User: The target is acetolactate synthase: MKLAAALVLAATPALAIDVPSGQPVDLQEVLVDEIGAETWLRFRFTAPQIARDGGHIGHAQAGPDMAFLCDTLVIPYMAQYALAGDMIVISLADRVTEFGAVDPDATQFFEAFRVNGDTCIWEAL

The starting binder is a nanobody, numbered sequentially: QVQLVESGGGLVQAGGSLRLSCAASGRISGVKVMGWFRQAPGKERDIVAAIVVSSGRAYYADSVKGRFTISRDNAKNTVYLQMNSLKPEDTAVYYCNAVKLNFRYFSKDESWGQGTQVTVSS

Folding the sequences together gives this model.
Amino acid sequence: MKLAAALVLAATPALAIDVPSGQPVDLQEVLVDEIGAETWLRFRFTAPQIARDGGHIGHAQAGPDMAFLCDTLVIPYMAQYALAGDMIVISLADRVTEFGAVDPDATQFFEAFRVNGDTCIWEAL
Amino acid sequence: QVQLVESGGGLVQAGGSLRLSCAASGRISGVKVMGWFRQAPGKERDIVAAIVVSSGRAYYADSVKGRFTISRDNAKNTVYLQMNSLKPEDTAVYYCNAVKLNFRYFSKDESWGQGTQVTVSS
Repeated sequence: MKLAAALVLAATPALAIDVPSGQPVDLQEVLVDEIGAETWLRFRFTAPQIARDGGHIGHAQAGPDMAFLCDTLVIPYMAQYALAGDMIVISLADRVTEFGAVDPDATQFFEAFRVNGDTCIWEAL
Repeated sequence: QVQLVESGGGLVQAGGSLRLSCAASGRISGVKVMGWFRQAPGKERDIVAAIVVSSGRAYYADSVKGRFTISRDNAKNTVYLQMNSLKPEDTAVYYCNAVKLNFRYFSKDESWGQGTQVTVSS
């Protein structure tokens, strides 16, 4: 159900998590995406420092940040809102973007995970 | 309502080691992350390391990776920072941090210790 995710993100500039790279990261929205028989939960964040112009955080530094967000934010978020998913997708974008829209100026990084207990396990897509 | 008490700081020569401790007490239920930050004179407070309470998975800033190790003793509610191969650049006040998340308001509730000085002489 996508309504709860959209509503939550409209209210959320205060949830800044201190990630290992030290970059600022804010949750933009959470989407429930049905792909075939699977439910994918998409946690979309903004992270201005990954920008190609003026940013300095590349995918190598951002990867551990996304894994950290999965362990520290996504798992507790799923527990509090009774969300379940077969796959967790975490994305960082250097600006607010619309899901599914093409923005050639935006930089985005993605990682996928499956949950095993209280830990996110990285999955190659 | 989480109290954090750091210990283990001091003066050490470059190349040396120190082990910091952070004992947590009070209403520790709901703490999701504990970590270490440091602040050198005239600089911003920066993350050093974090540990996920439930899994024990550790994360590090690039500047300390390979030299520092964060760990946790569940029985004592104590987090440690083993600091090896210390450099003068590691000189700072080190702060322990504990984080609870509140998703109703999408905020974090942080508790901080008073800090412990680490001074690395050349």

Expert: Every structure and binding effect described here is a computational prediction, not a measurement.

User: The binder's Y59, in CDR2, packs against the target's P20, A67 and F68, and hydrogen-bonds to D71 and the A67 backbone. Does Y59M enhance binding?

Expert: No, predicted binding drops sharply, and no reliable pose emerges. Methionine has neither the ring nor the hydroxyl, so it probably cannot replace tyrosine's packing and polar contacts.

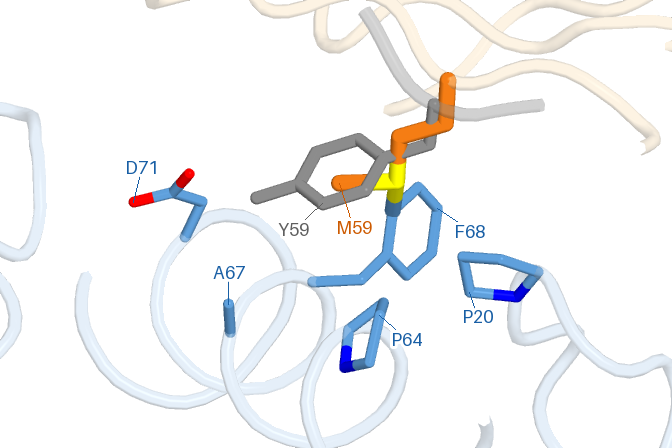
Y59M beside target P20, A67, F68 and D71, with the old side chain gray, the new one orange and target residues blue. Dashes in these pictures mark polar contacts in a single prediction; some don't hold up in repeat predictions, and the text doesn't count them.

User: R57, also in CDR2, forms a salt bridge with target D71 and a hydrogen bond to the C120 backbone. Is R57F better, worse or a tie?

Expert: Much worse, by prediction, with no dependable pose. Phenylalanine's side chain can supply neither interaction.

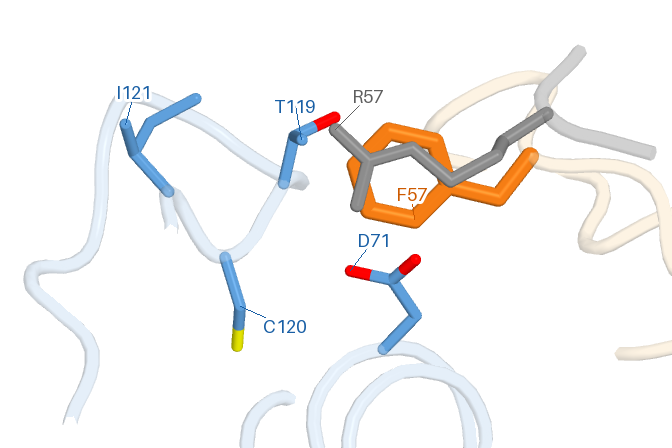
R57F overlaid on the parent's pose, near target D71 and C120.

User: Does R57T, replacing that same partner of target D71, do anything to binding?

Expert: Yes, it greatly weakens modelled binding and leaves the pose uncertain. Threonine is polar but short and neutral, suggesting that this site needs reach and positive charge.

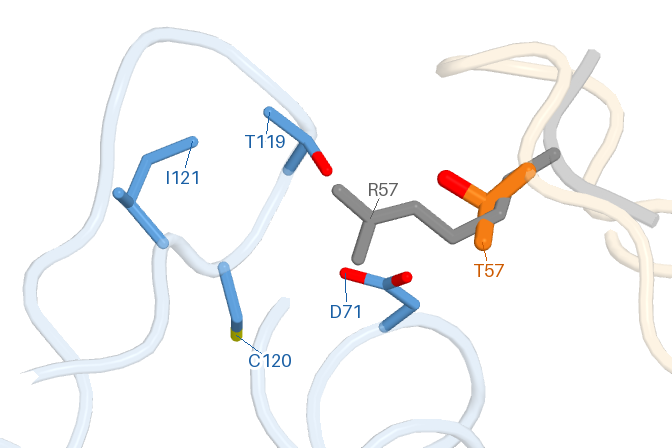
R57T near target D71, T119 and C120.

User: V52 in CDR2 only grazes target D71 and T72. With V52I, do we lose affinity?

Expert: No, predicted affinity is about the same. The larger I52 packs against D71, but binder V33 loses target F68, perhaps cancelling the gain. The starting design remains the parent, our best so far.

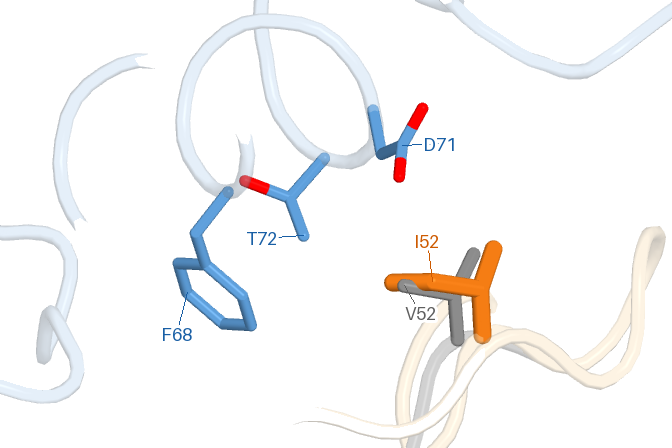
V52I beside target F68, D71 and T72.

User: Consider A50P+R57Y+F103K+K108P. A50 rests on target F68, and R57 pairs with D71. In CDR3, F103 nestles among target L15, L73, P76, Y77, Q80 and Y81, while K108 bonds to D18 and the A16 backbone. True or false: this candidate binds less well than the parent.

Expert: True, far less well in the prediction, and without a trustworthy pose. It removes salt bridges, puts charge into a largely hydrophobic patch and adds backbone-constraining prolines, so no single mutation can be blamed.

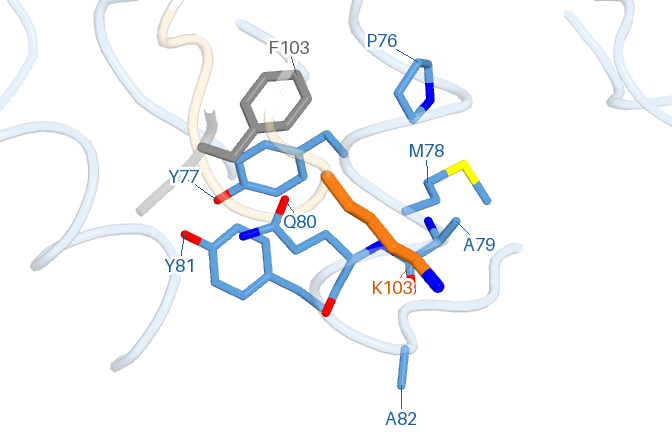
F103K overlaid on the parent's pose, near target P76, Y77, Q80 and Y81.

User: Could K108L alone, replacing the lysine that reaches target D18 and A16, give a tighter hold?

Expert: No, the computed hold is much looser and the pose unclear. Leucine cannot make the salt bridge or hydrogen bond, and may leave D18 repelling the binder's nearby E110.

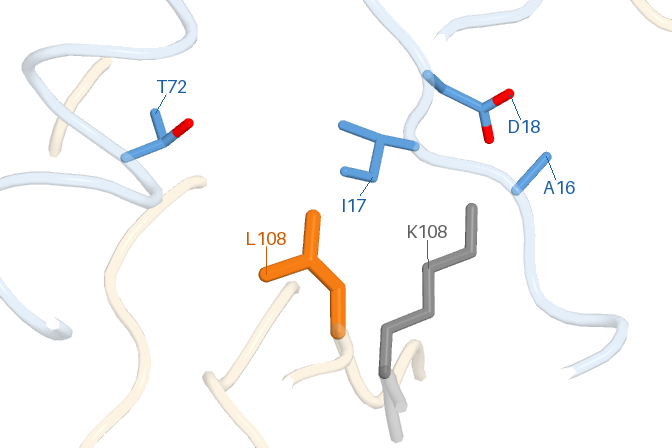
K108L near target A16, I17 and D18.

User: F106 in CDR3 lies against target T12, L15 and Y81. Does F106W enhance binding?

Expert: Yes, predicted binding improves greatly, making this the new parent. W106 keeps T12 and L15 and trades Y81 for L27 and Y77. The larger ring probably fills this hydrophobic hollow more completely.

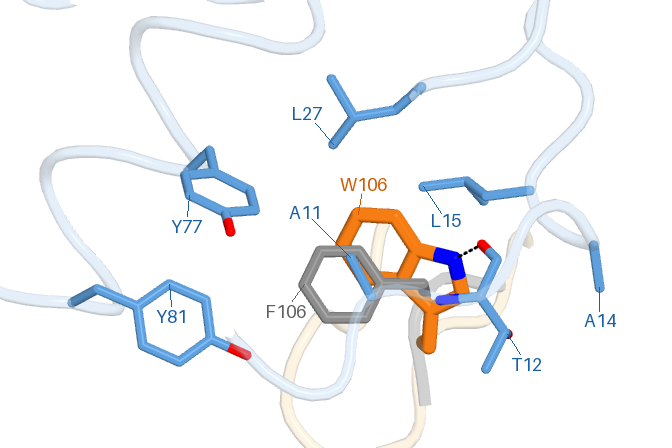
F106W among target T12, L15, L27, Y77 and Y81.

User: K32 in CDR1 has no consistent target contact. How would you tag K32Q: better, worse or tie?

Expert: Worse, by a wide predicted margin, with no convincing pose. The contacts do not explain why.

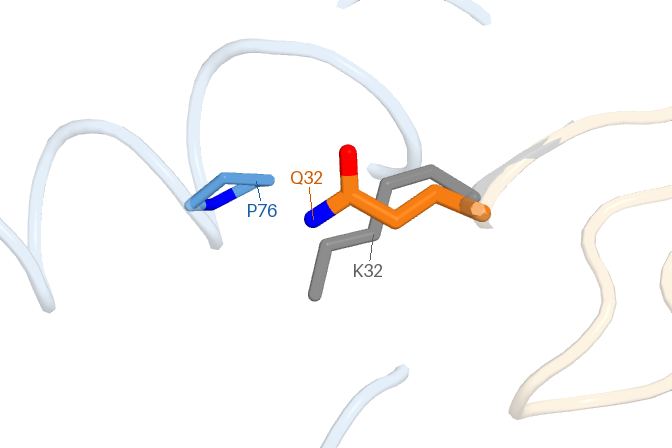
K32Q overlaid on the parent's pose, near target P76.

User: N102 in CDR3 also lacks a lasting contact. Does K32Q+N102D do anything to binding?

Expert: Yes, it strengthens predicted binding and becomes the parent. Q32 brushes target P76, D102 brushes Q80, and binder F103 gains a backbone hydrogen bond to Q80. Since K32Q alone fares badly, N102D makes the difference alongside it, perhaps by repositioning the loop. N102D is untested alone.

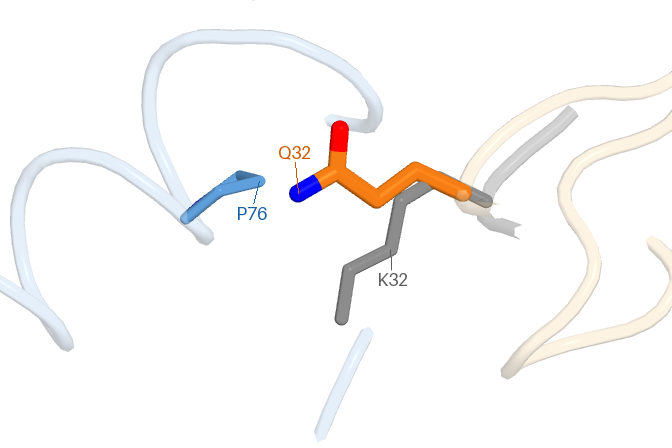
K32Q beside target P76.

User: F103 fills the target patch around L73, P76 and Y77, with backbone hydrogen bonds to Q80 and Y81. Does F103W cost affinity?

Expert: Yes, predicted affinity falls. W103 keeps those bonds but stops packing against Y81. Binder K108 picks up target L15, while binder W106 loses Y77. The extra bulk may crowd the neighbouring tryptophan.

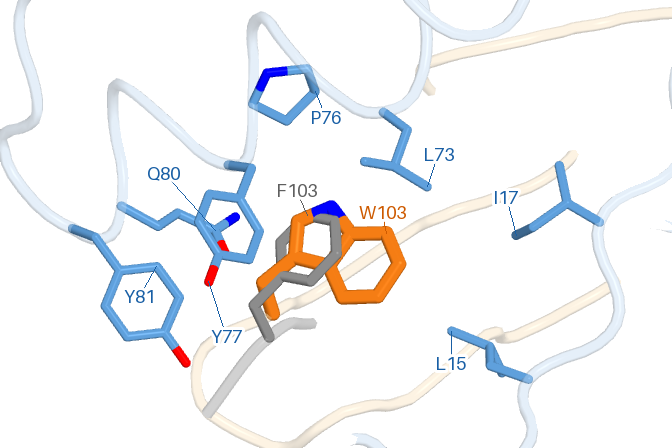
F103W among target L15, L73, P76, Y77, Q80 and Y81.

User: D102 skims target Q80, and W106 contacts T12, L15, L27 and Y77. True or false: D102N+W106A binds less well than the parent.

Expert: True, modelled binding is far weaker, with no settled pose. Alanine probably leaves the hollow empty, but the candidate also restores the binder's unfavourable Q32 and N102 combination, so the causes are entangled.

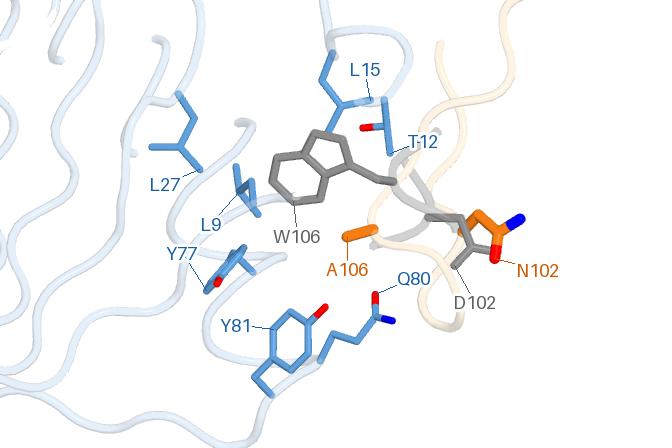
D102N+W106A overlaid on the parent's pose, near target L15, L27, Y77 and Q80.

User: In CDR3, L101 lightly touches target L15, I17, T72 and L73, and D109 has no regular partner. Could L101V+D109E tighten the hold?

Expert: No, the predicted hold is far looser and the pose unreliable. Both mutations are conservative, and these faint contacts offer no explanation.

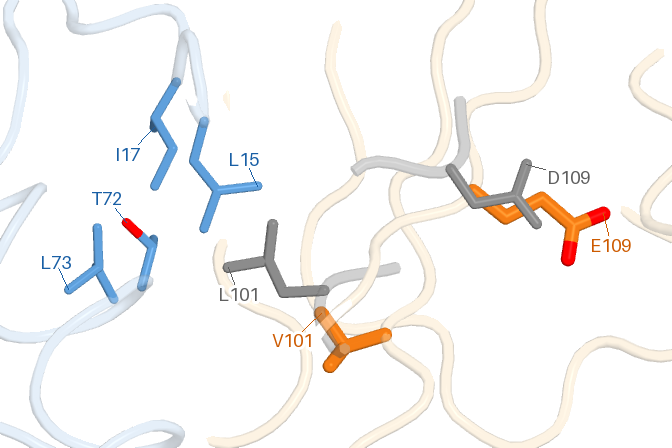
L101V+D109E overlaid on the parent's pose, near target L15, I17, T72 and L73.

User: V31 in CDR1 makes no stable contact, D102 grazes target Q80, W106 occupies the hollow by L27, and S107 grazes L15. Does V31I+D102N+W106F+S107T enhance binding?

Expert: No, computed binding is greatly reduced, and no clear pose appears. Undoing the tryptophan and pairing binder Q32 with N102 again are both plausible causes, though neither is isolated here.

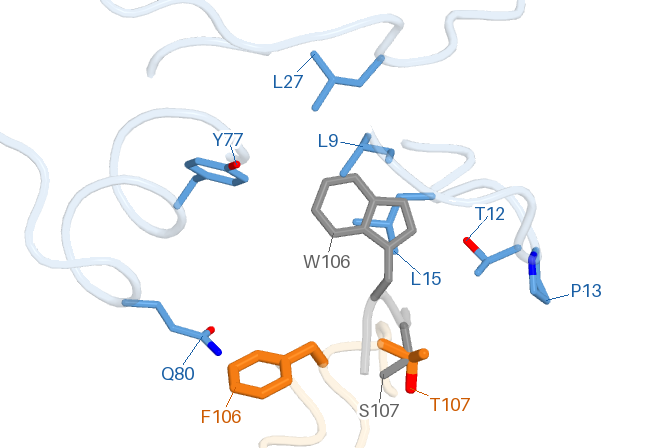
W106F and S107T overlaid on the parent's pose, near target T12, L15, L27 and Y77.

User: I28 in CDR1 has no steady partner, Q32 skims target P76, and F103 and W106 flank Y77. Is I28T+Q32R+F103L+W106L better, worse or a tie?

Expert: Much worse, as predicted. T28 stays unengaged, R32 meets target P76 and the D71 backbone, and binder D62 hydrogen-bonds to target Q61. But L103 packs only against P76 and Q80, and L106 only against L15 and Y77. The lost aromatic surface probably outweighs the gains.

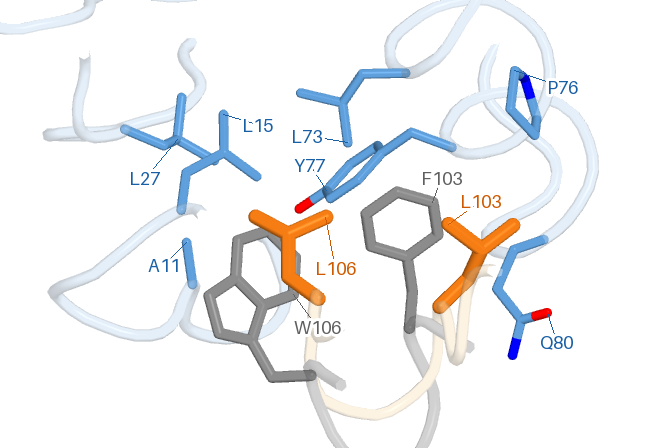
F103L and W106L near target L15, L27, P76, Y77 and Q80.

User: Y59 still covers target P20, A67 and F68 and bonds to D71. Does Y59D affect binding?

Expert: Yes, it severely weakens predicted binding, leaving the pose in doubt. As with methionine, the ring and hydroxyl are gone, and aspartate may also repel D71.

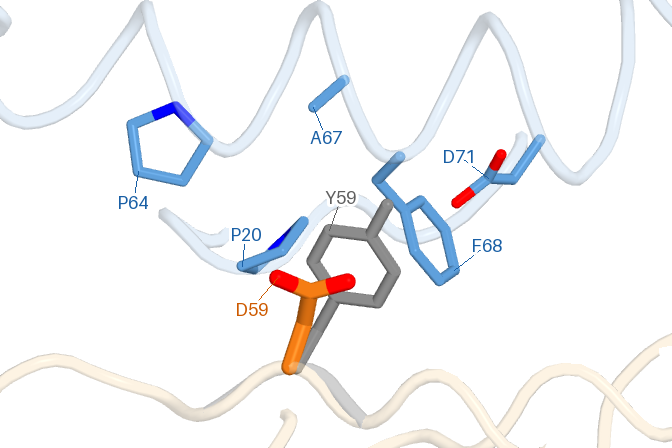
Y59D overlaid on the parent's pose, near target P20, A67, F68 and D71.

User: S54 in CDR2 rests against target D118, L101 and S107 brush L15, and D109 has no partner. With S54T+L101V+S107T+D109E, do we lose affinity?

Expert: No, we gain predicted affinity, and this becomes the parent. V101 packs against target L73, T54 and T107 just graze D118 and L15, and E109 stays free. Binder W106 now reaches target V30 and F43, although F103 loses L15 and its backbone bond to Q80. Deeper seating of the tryptophan may explain the gain. L101V+D109E fares badly by itself, so one or both threonines seem to matter.

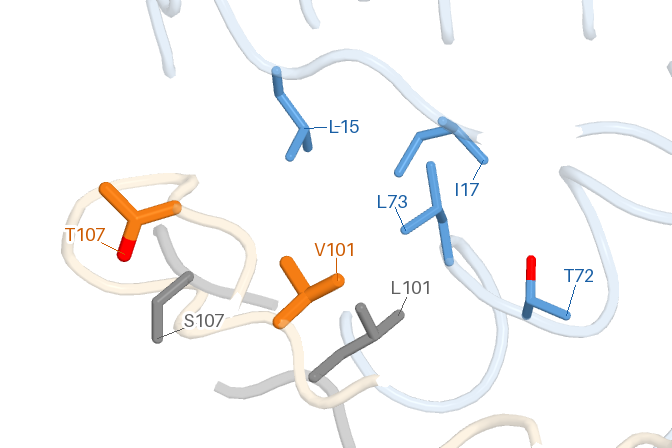
L101V and S107T near target L15, I17, T72 and L73.

User: V52, R57 and Y59 all contact target D71, and T54 grazes D118. True or false: V52L+T54K+R57K+Y59F binds less well than the parent.

Expert: True, much less well in the model, and the pose changes. L52 meets target A67, K54 meets I121, K57 meets W122, and F59 moves to H59, A60, G63, P64 and E111. Losing arginine's hydrogen-bonding geometry and tyrosine's hydroxyl may release D71, but the mutations cannot be separated.

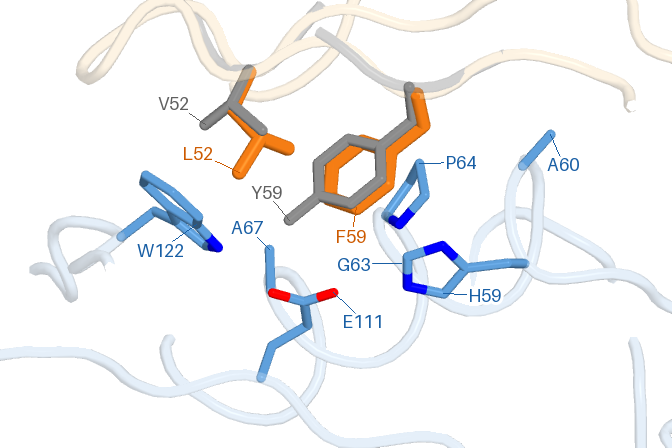
Y59F and V52L, with the parent overlaid on the new pose, near target H59, P64, A67 and W122.

User: Which design is best overall?

Expert: The one carrying K32Q+S54T+L101V+N102D+F106W+S107T+D109E, predicted to bind far better than the start, with a confidently modelled interface: QVQLVESGGGLVQAGGSLRLSCAASGRISGVQVMGWFRQAPGKERDIVAAIVVTSGRAYYADSVKGRFTISRDNAKNTVYLQMNSLKPEDTAVYYCNAVKVDFRYWTKEESWGQGTQVTVSS

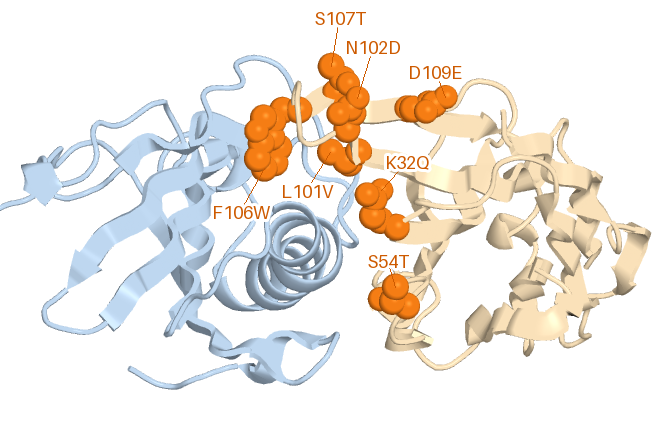
The final complex, with the target pale blue, the binder pale orange and mutated side chains as orange spheres.

User: What does this target want from a binder?

Expert: The predictions favour polar anchors alongside well-fitted aromatic rings. In CDR2, they favour arginine at 57 for target D71 and the C120 backbone, and tyrosine at 59 to cover P20, A67 and F68 while bonding to D71. In CDR3, they favour lysine at 108 for target D18, tryptophan at 106 for the hollow lined by L15, L27, V30, F43 and Y77, and phenylalanine at 103 against L73, P76, Y77 and Q80.

They disfavour stripping the anchors of their charge or hydrogen bonds, shrinking the rings, or enlarging 103 to tryptophan. Peripheral mutations depend on context: keep the binder's Q32 with D102, and its V101 and E109 with T54 and T107.